The target is a colicin immunity domain-containing protein from an unclassified Moraxella, possibly just one domain of it. The binder is a 115-residue nanobody, numbered sequentially rather than by an antibody scheme.

Target sequence: MTTLLKLASDFHQGKYQAEEFMMKYLEAWRTPRKETVTDEQATAGWHIFSACDRFAPDLGLDGIDDDPDININETQFRKEVEQILKSVGLIRP

Starting binder: EVQLVESGGGLVQAGESLRLSCAASGSISDLYLAGWYRQPPGKQREGVAAISPLGRPRYAESVKGRFAISKANAKNTVYLQMNSLRPEDTAVYYCKVRYYGQDYWGQGTQVTVSS

Modelled complex:
């Protein structure tokens, strides 16, 4: 299990608030690591990163369109992370 | 502790451009969640633009096509390029950064657009 997928698994298990997880994940994404990563793990890591980028905790931007292809709320964010973890066998379907 | 300093405001005529800067300092490693807000005279503060961790911009409808938000992570600085300015853009402009659940606001910079 990669460092990034471990963070996501811990978030799924309730170790982090969503915004705290997002910040930790983005920090970890930028940090170089000596890990062997399969193509599936790399793809999962990128999809979780993309979900983090679309999870914009409320910045108070009234009047900004909330396109679900651009922004997701916490409920959808948790659902996307769960689906990705299932896809790589880290949690059961 | 995070401090934000805006600069670049001023008095301009309609149709001109301004570029605002917001430099972050203190205990912050990156500008993950940053945006620009404005408070027109006698009105509530409103959102203008935001930028995602990957650099994806978002805009209020009233400024789309005229304003551009960007950031320079190496400088911990967020920018707002304001083109084709109109008198209704007159406001105090604030930057805001959200970092680990805390909101940090700049002190504001005045933008005045005369007709």
């Amino acid at each position: 299990m990669t460092t990034l997928l471990k963070l996501a698994s811990d978030f799924h298990q309730g170790k982090y608030q969503a915004e705290e997880f997002m910040m930790k994940y983005l920090e970890a994404w930028r940090t170089p690591r000596k890990e062997t990563v399969t193509d599936e793990q790399a793809t999962a890591g990128w999809h979780i990163f993309s979900a983090c980028d679309r999870f914009a905790p409320d910045l108070g931007l009234d009047g900004i369109d909330d396109d679900p292809d651009i922004n997701i709320n916490e409920t959808q964010f948790r659902k996307e992370v769960e689906q990705i973890l299932k896809s790589v066998g880290l949690i059961r379907p | 502790e995070v401090q934000l300093v805006e600069s670049g405001g001023g008095l301009v005529q309609a149709g001109e451009s301004l570029r605002l800067s917001c430099a972050a300092s203190g205990s912050i490693s990156d500008l993950y969640l940053a945006g620009w807000y404005r408070q027109p005279p006698g009105k509530q503060r409103e959102g203008v633009a935001a930028i995602s961790p990957l650099g994806r911009p978002r805009y209020a409808e009233s400024v789309k096509g005229r304003f551009a938000i960007s950031k320079a992570n190496a400088k911990n600085t967020v920018y707002l390029q304001m083109n084709s300015l109109r008198p209704e853009d007159t406001a105090v402009y604030y930057c805001k950064v959200r970092y680990y659940g805390q909101d940090y606001w700049g002190q504001g910079t005045q933008v005045t657009v005369s007709s």

The site on the target includes a helical stretch from E19 to R30, helical residues F49, D53 and R54, and an acidic loop region from A56 to N71. The complexes are computed models, so every outcome is a prediction rather than a measurement. Mutations are always in the binder, and each mutant is compared with the current lead, initially the starting binder.

Q: Does Y32->S in CDR1 reduce predicted affinity?

A: Yes, sharply. Tyrosine rests against target M23 and L26 and hydrogen-bonds to R30. With serine, the complex cannot be modelled reliably, perhaps because so small a side chain leaves that surface uncovered.

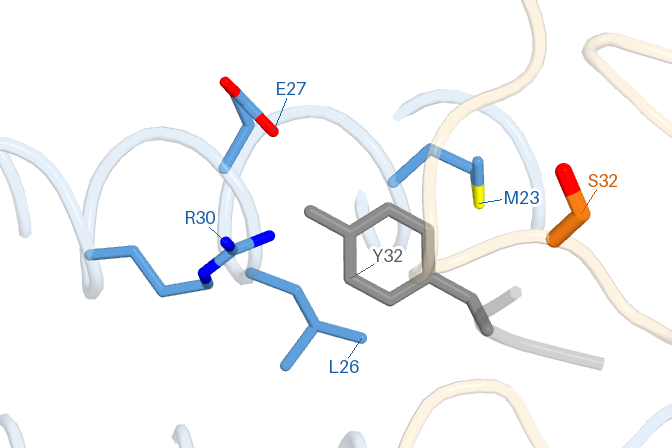
Y32->S near target M23, L26, E27 and R30, with the old side chain gray, the new one orange and target residues blue. Here and below, any dashes link polar atoms that lie close in one sampled model; the discussion ignores those that don't recur across predictions.

Q: Does S29->N in CDR1 retain, exceed or fall short of the lead's predicted binding?

A: It roughly retains it. Both small polar residues hydrogen-bond to target E27, and binder L33 loses contact with target P57 at no evident cost. The lead is unchanged.

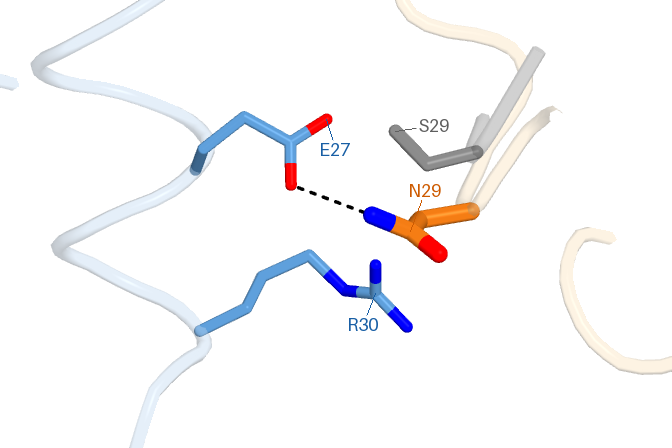
S29->N near target E27 and R30.

Q: Weaker or stronger in the model: the binder with R98->K in CDR3?

A: Neither. Lysine keeps arginine's positive charge and salt bridge to target E19. Elsewhere, binder L31 gains contacts while Y32 and P53 lose some. The mutation is not kept.

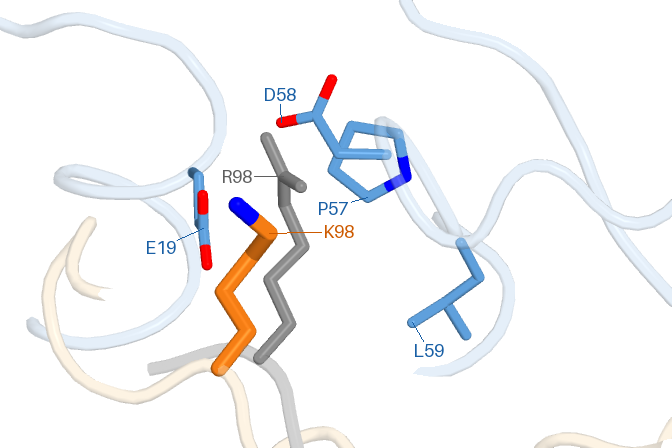
R98->K near target E19, P57, D58 and L59.

Q: Is Y32->F worth keeping for predicted binding?

A: Yes, it improves, and this mutant becomes the current lead. Phenylalanine gives up the hydrogen bond to target R30 but lies against M23, L26, E27 and R30. Together with the serine result, this suggests that the ring matters more than the hydroxyl.

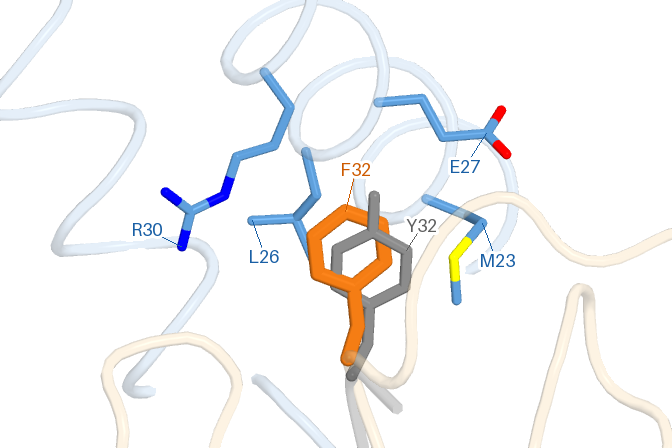
Y32->F near target M23, L26, E27 and R30.

Q: Claim: R98->K, now added to the F32 lead, gives a better predicted binder. Agree or disagree?

A: Disagree; it is far worse. Arginine forms a salt bridge with target E19 and touches L59, whereas lysine only grazes E19. The same mutation was harmless earlier, so its effect appears to depend on the surrounding residues.

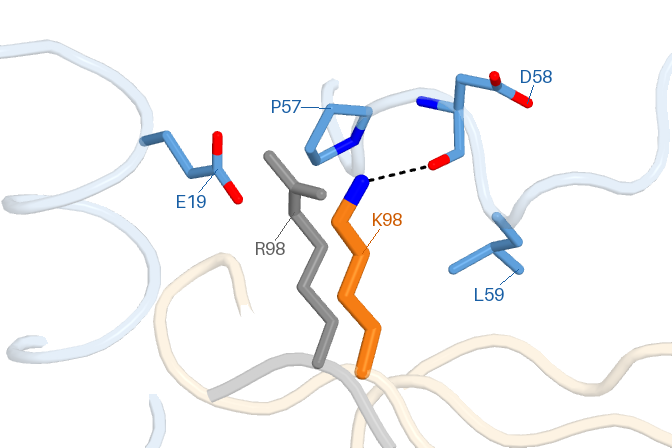
R98->K near target E19, P57, D58 and L59.

Q: Does Y100->M in CDR3 reduce predicted affinity?

A: Yes, it does. Tyrosine covers target M23, K24 and E27 and hydrogen-bonds to E27. Methionine just brushes M23, and binder S29 also loses its bond to E27. A flexible chain is probably a poor substitute for the broad ring.

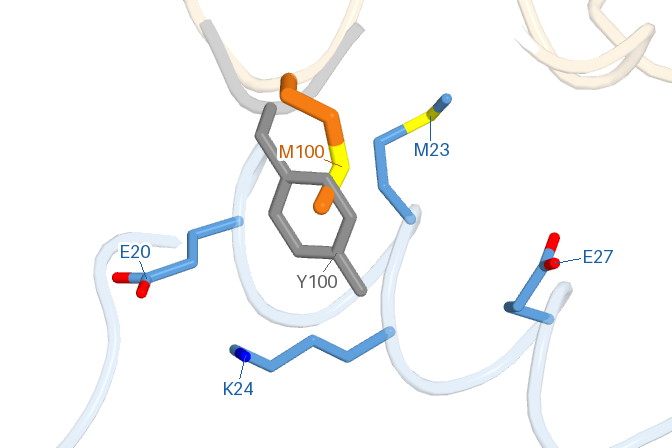
Y100->M near target E20, M23, K24 and E27.

Q: Does P53->L in CDR2 retain, exceed or fall short of the lead's predicted binding?

A: It falls far short. Proline nestles against target L26, D53 and A56, while leucine yields no dependable complex. Extra bulk or a less rigid loop could be responsible.

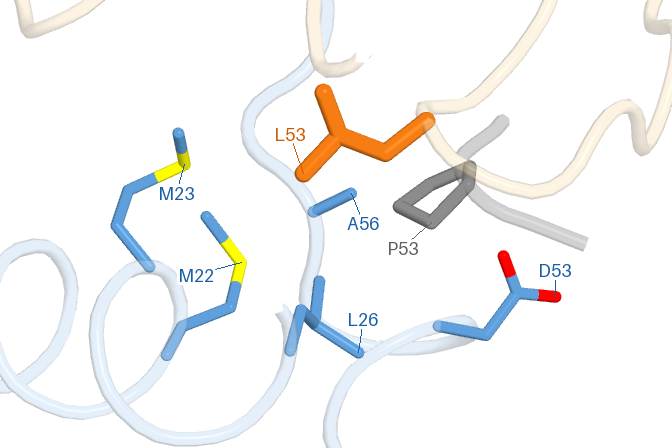
P53->L near target M22, M23, L26, D53 and A56.

Q: Weaker or stronger in the model: the binder with L33->N in CDR1?

A: Stronger, making it the current lead. Leucine contacts target A56, P57 and L59, whereas asparagine only skims M22 and P57. Meanwhile, binder R58 gains a salt bridge to target D62 and a hydrogen bond to the I64 backbone, and binder A50 trades target L61 for I64. The smaller, polar residue may let the target loop settle more favorably.

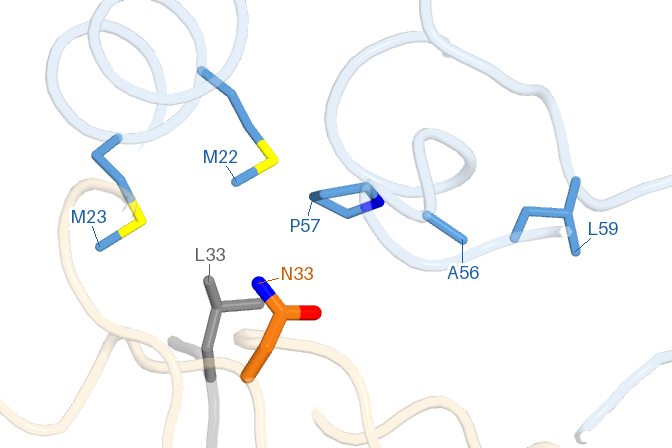
L33->N near target M22, M23, A56, P57 and L59.

Q: Is K96->H in CDR3 worth keeping for predicted binding?

A: No, it declines. Lysine forms a salt bridge with target D58, but histidine makes no lasting contact. Being shorter and mostly uncharged, it is presumably a poorer partner for aspartate.

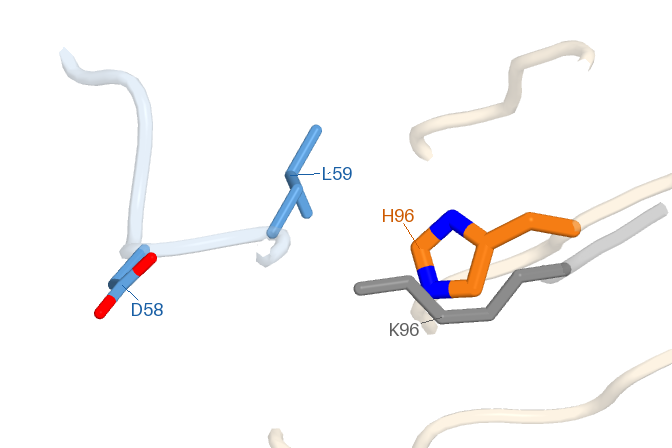
K96->H near target D58 and L59.

Q: Claim: R58->K in CDR2 gives a better predicted binder. Agree or disagree?

A: Disagree; it is much worse. Arginine touches target L59, I64 and N71, pairs with D62 and hydrogen-bonds to the I64 backbone. Lysine only rests against I64. Charge alone seems insufficient without arginine's flat group of hydrogen-bond donors.

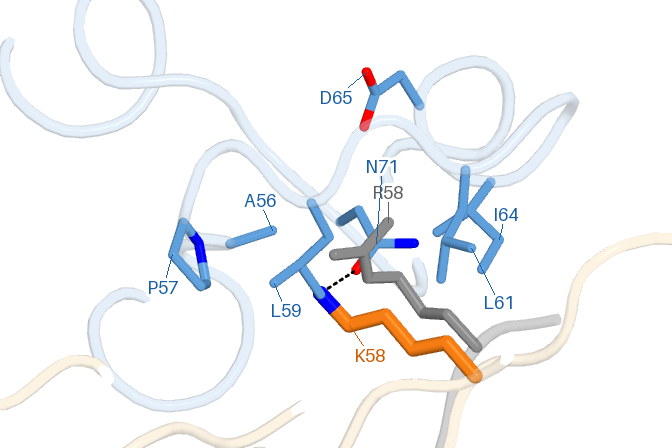
R58->K near target A56, P57, L59, I64 and N71.

Q: Does R56->G in CDR2 reduce predicted affinity?

A: Yes, greatly. Arginine engages target D53 through both a salt bridge and its backbone, touches R54 and hydrogen-bonds to N71. Glycine has no side chain to replace these links. Binder R58 also leaves target D62 and I64 for bonds to I70 and N71, which may add to the loss.

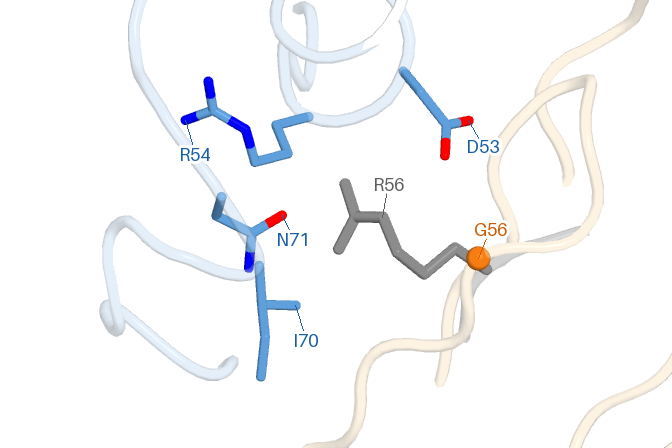
R56->G near target D53, R54, I70 and N71.

Q: Does L31->H in CDR1 retain, exceed or fall short of the lead's predicted binding?

A: It falls short by a wide margin. Leucine lies against target L26, E27 and R30, while the histidine mutant has no trustworthy placement. A polar ring may fit poorly against L26 and the carbon stems of the charged residues.

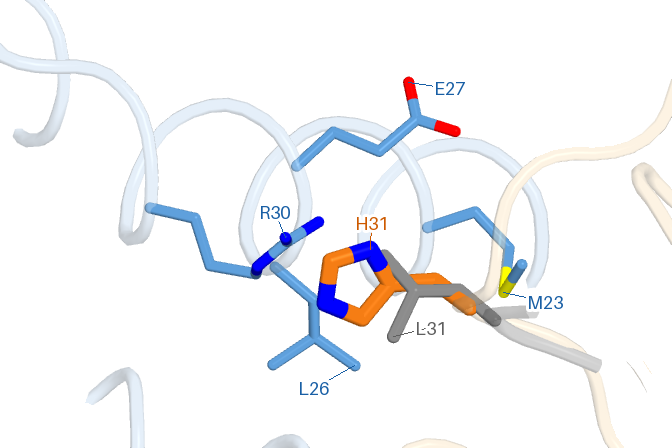
L31->H near target M23, L26, E27 and R30.

Q: Weaker or stronger in the model: the binder with R98->L?

A: Stronger, and it becomes the current lead. Salt bridges to target E19 and D58 disappear, but leucine sits against E19 and P57. Binder N33 and P53 gain contacts with target P57 and M22, respectively, and binder G47 forms a backbone hydrogen bond with target D62. Given the lysine results, fit may matter more here than charge.

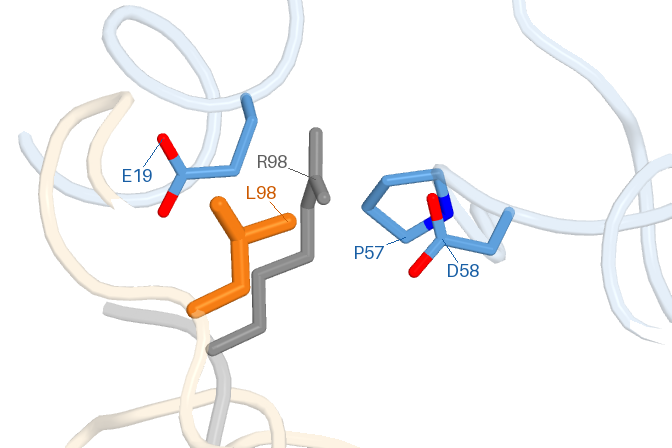
R98->L near target E19, P57 and D58.

Q: Is L54->A in CDR2 worth keeping for predicted binding?

A: No, it drops steeply. Leucine fits against target L26, F49 and D53, and alanine gives no credible complex. A methyl group is probably too small for this largely hydrophobic patch.

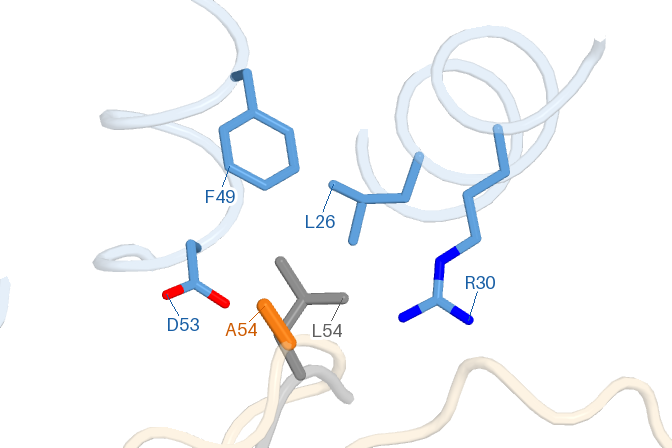
L54->A near target L26, R30, F49 and D53.

Q: Claim: L31->P gives a better predicted binder. Agree or disagree?

A: Disagree; it is far worse. Leucine's contacts with target L26, E27 and R30 give way to faint ones with M23 and R30. Binder D30 also ends up near target E27, where like charges may repel. As with histidine, the loss suggests that leucine's shape and nonpolar surface matter.

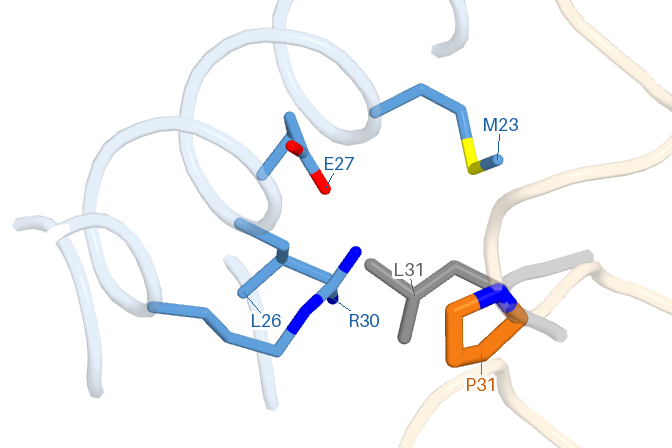
L31->P near target M23, L26, E27 and R30.

Q: Does R58->T reduce predicted affinity?

A: Yes, severely. Threonine still touches target I64 and N71, but loses A56, L59, the D62 salt bridge and the hydrogen bond to the I64 backbone. Lysine lost both polar links too, suggesting that they depend on arginine.

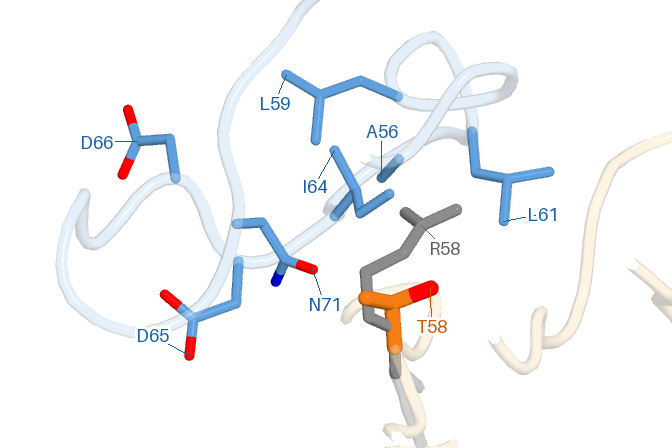
R58->T near target A56, L59, I64 and N71.

Q: Does N33->M retain, exceed or fall short of the lead's predicted binding?

A: It falls far short. Methionine keeps asparagine's contact with target P57 and adds L59, but the binder shifts, and its framework residues Y37 and G47 lose target D62. Like the original leucine, a larger hydrophobic residue may crowd the target loop.

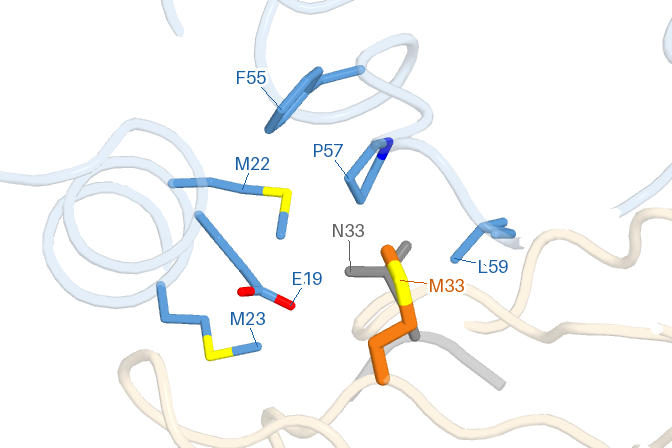
N33->M near target M22, M23, P57 and L59.

Q: Weaker or stronger in the model: the binder with Y59->W in CDR2?

A: Weaker. Tyrosine's backbone hydrogen-bonds to target D66, while tryptophan makes only glancing contact with I64 and D65. Binder R58 gains a salt bridge to target D66 but loses I64. The larger ring may disturb the local backbone fit.

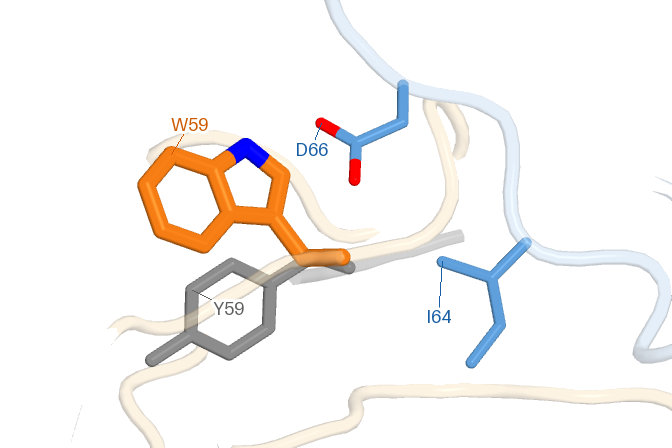
Y59->W near target I64 and D66.

Q: Is Y100->P worth keeping for predicted binding?

A: No, it declines drastically. In this lead, tyrosine touches target M23 and its backbone hydrogen-bonds to E19. Proline leaves the complex too uncertain to interpret. Like methionine it lacks the aromatic ring, and it also removes a backbone NH, which may compound the damage.

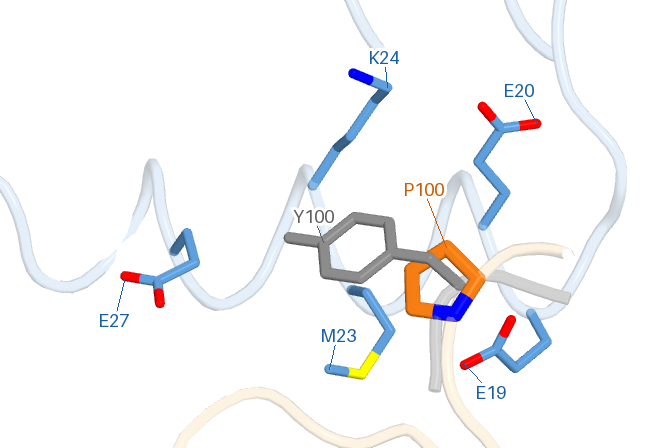
Y100->P, laid onto the lead's pose, near target E19, E20, M23, K24 and E27.

The best design overall carries Y32->F + L33->N + R98->L. It is predicted to bind far better than the starting binder, and its interface is modelled with confidence.

Final binder: EVQLVESGGGLVQAGESLRLSCAASGSISDLFNAGWYRQPPGKQREGVAAISPLGRPRYAESVKGRFAISKANAKNTVYLQMNSLRPEDTAVYYCKVLYYGQDYWGQGTQVTVSS

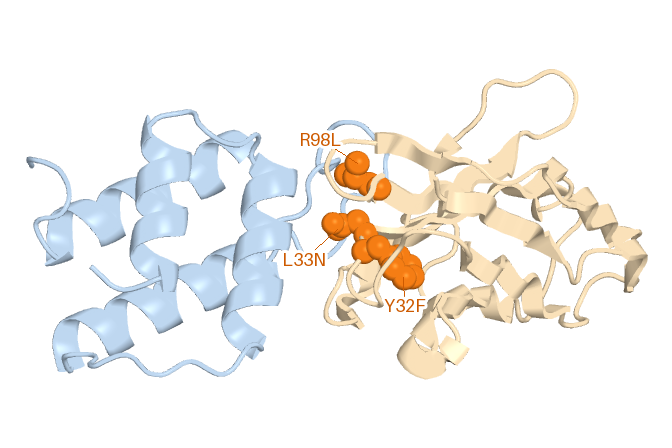
The whole final complex, with the target pale blue, the binder pale orange and side chains that differ from the start as orange spheres.

Against the target's helices, the predictions favor well-fitted nonpolar and aromatic side chains: binder L31 and L54 around target L26, a compact P53 beside them, and Y100 over target M23. Binder position 32 does best with phenylalanine, although it shows no direct contact in the final model.

Around the acidic residues, they favor long, positive side chains: binder R56 for target D53, R58 for target D62 and the I64 backbone, and K96 for target D58. Binder Y59 is best retained for its backbone bond to target D66. Beside target P57, they prefer a small polar asparagine at binder position 33 and leucine at 98, even at the cost of salt bridges.

The changes they disfavor are shrinking binder residues 32, 54 or 56, adding bulk at 33, 53 or 59, placing histidine at 31 or 96 or proline at 31 or 100, and assuming that lysine can stand in for arginine.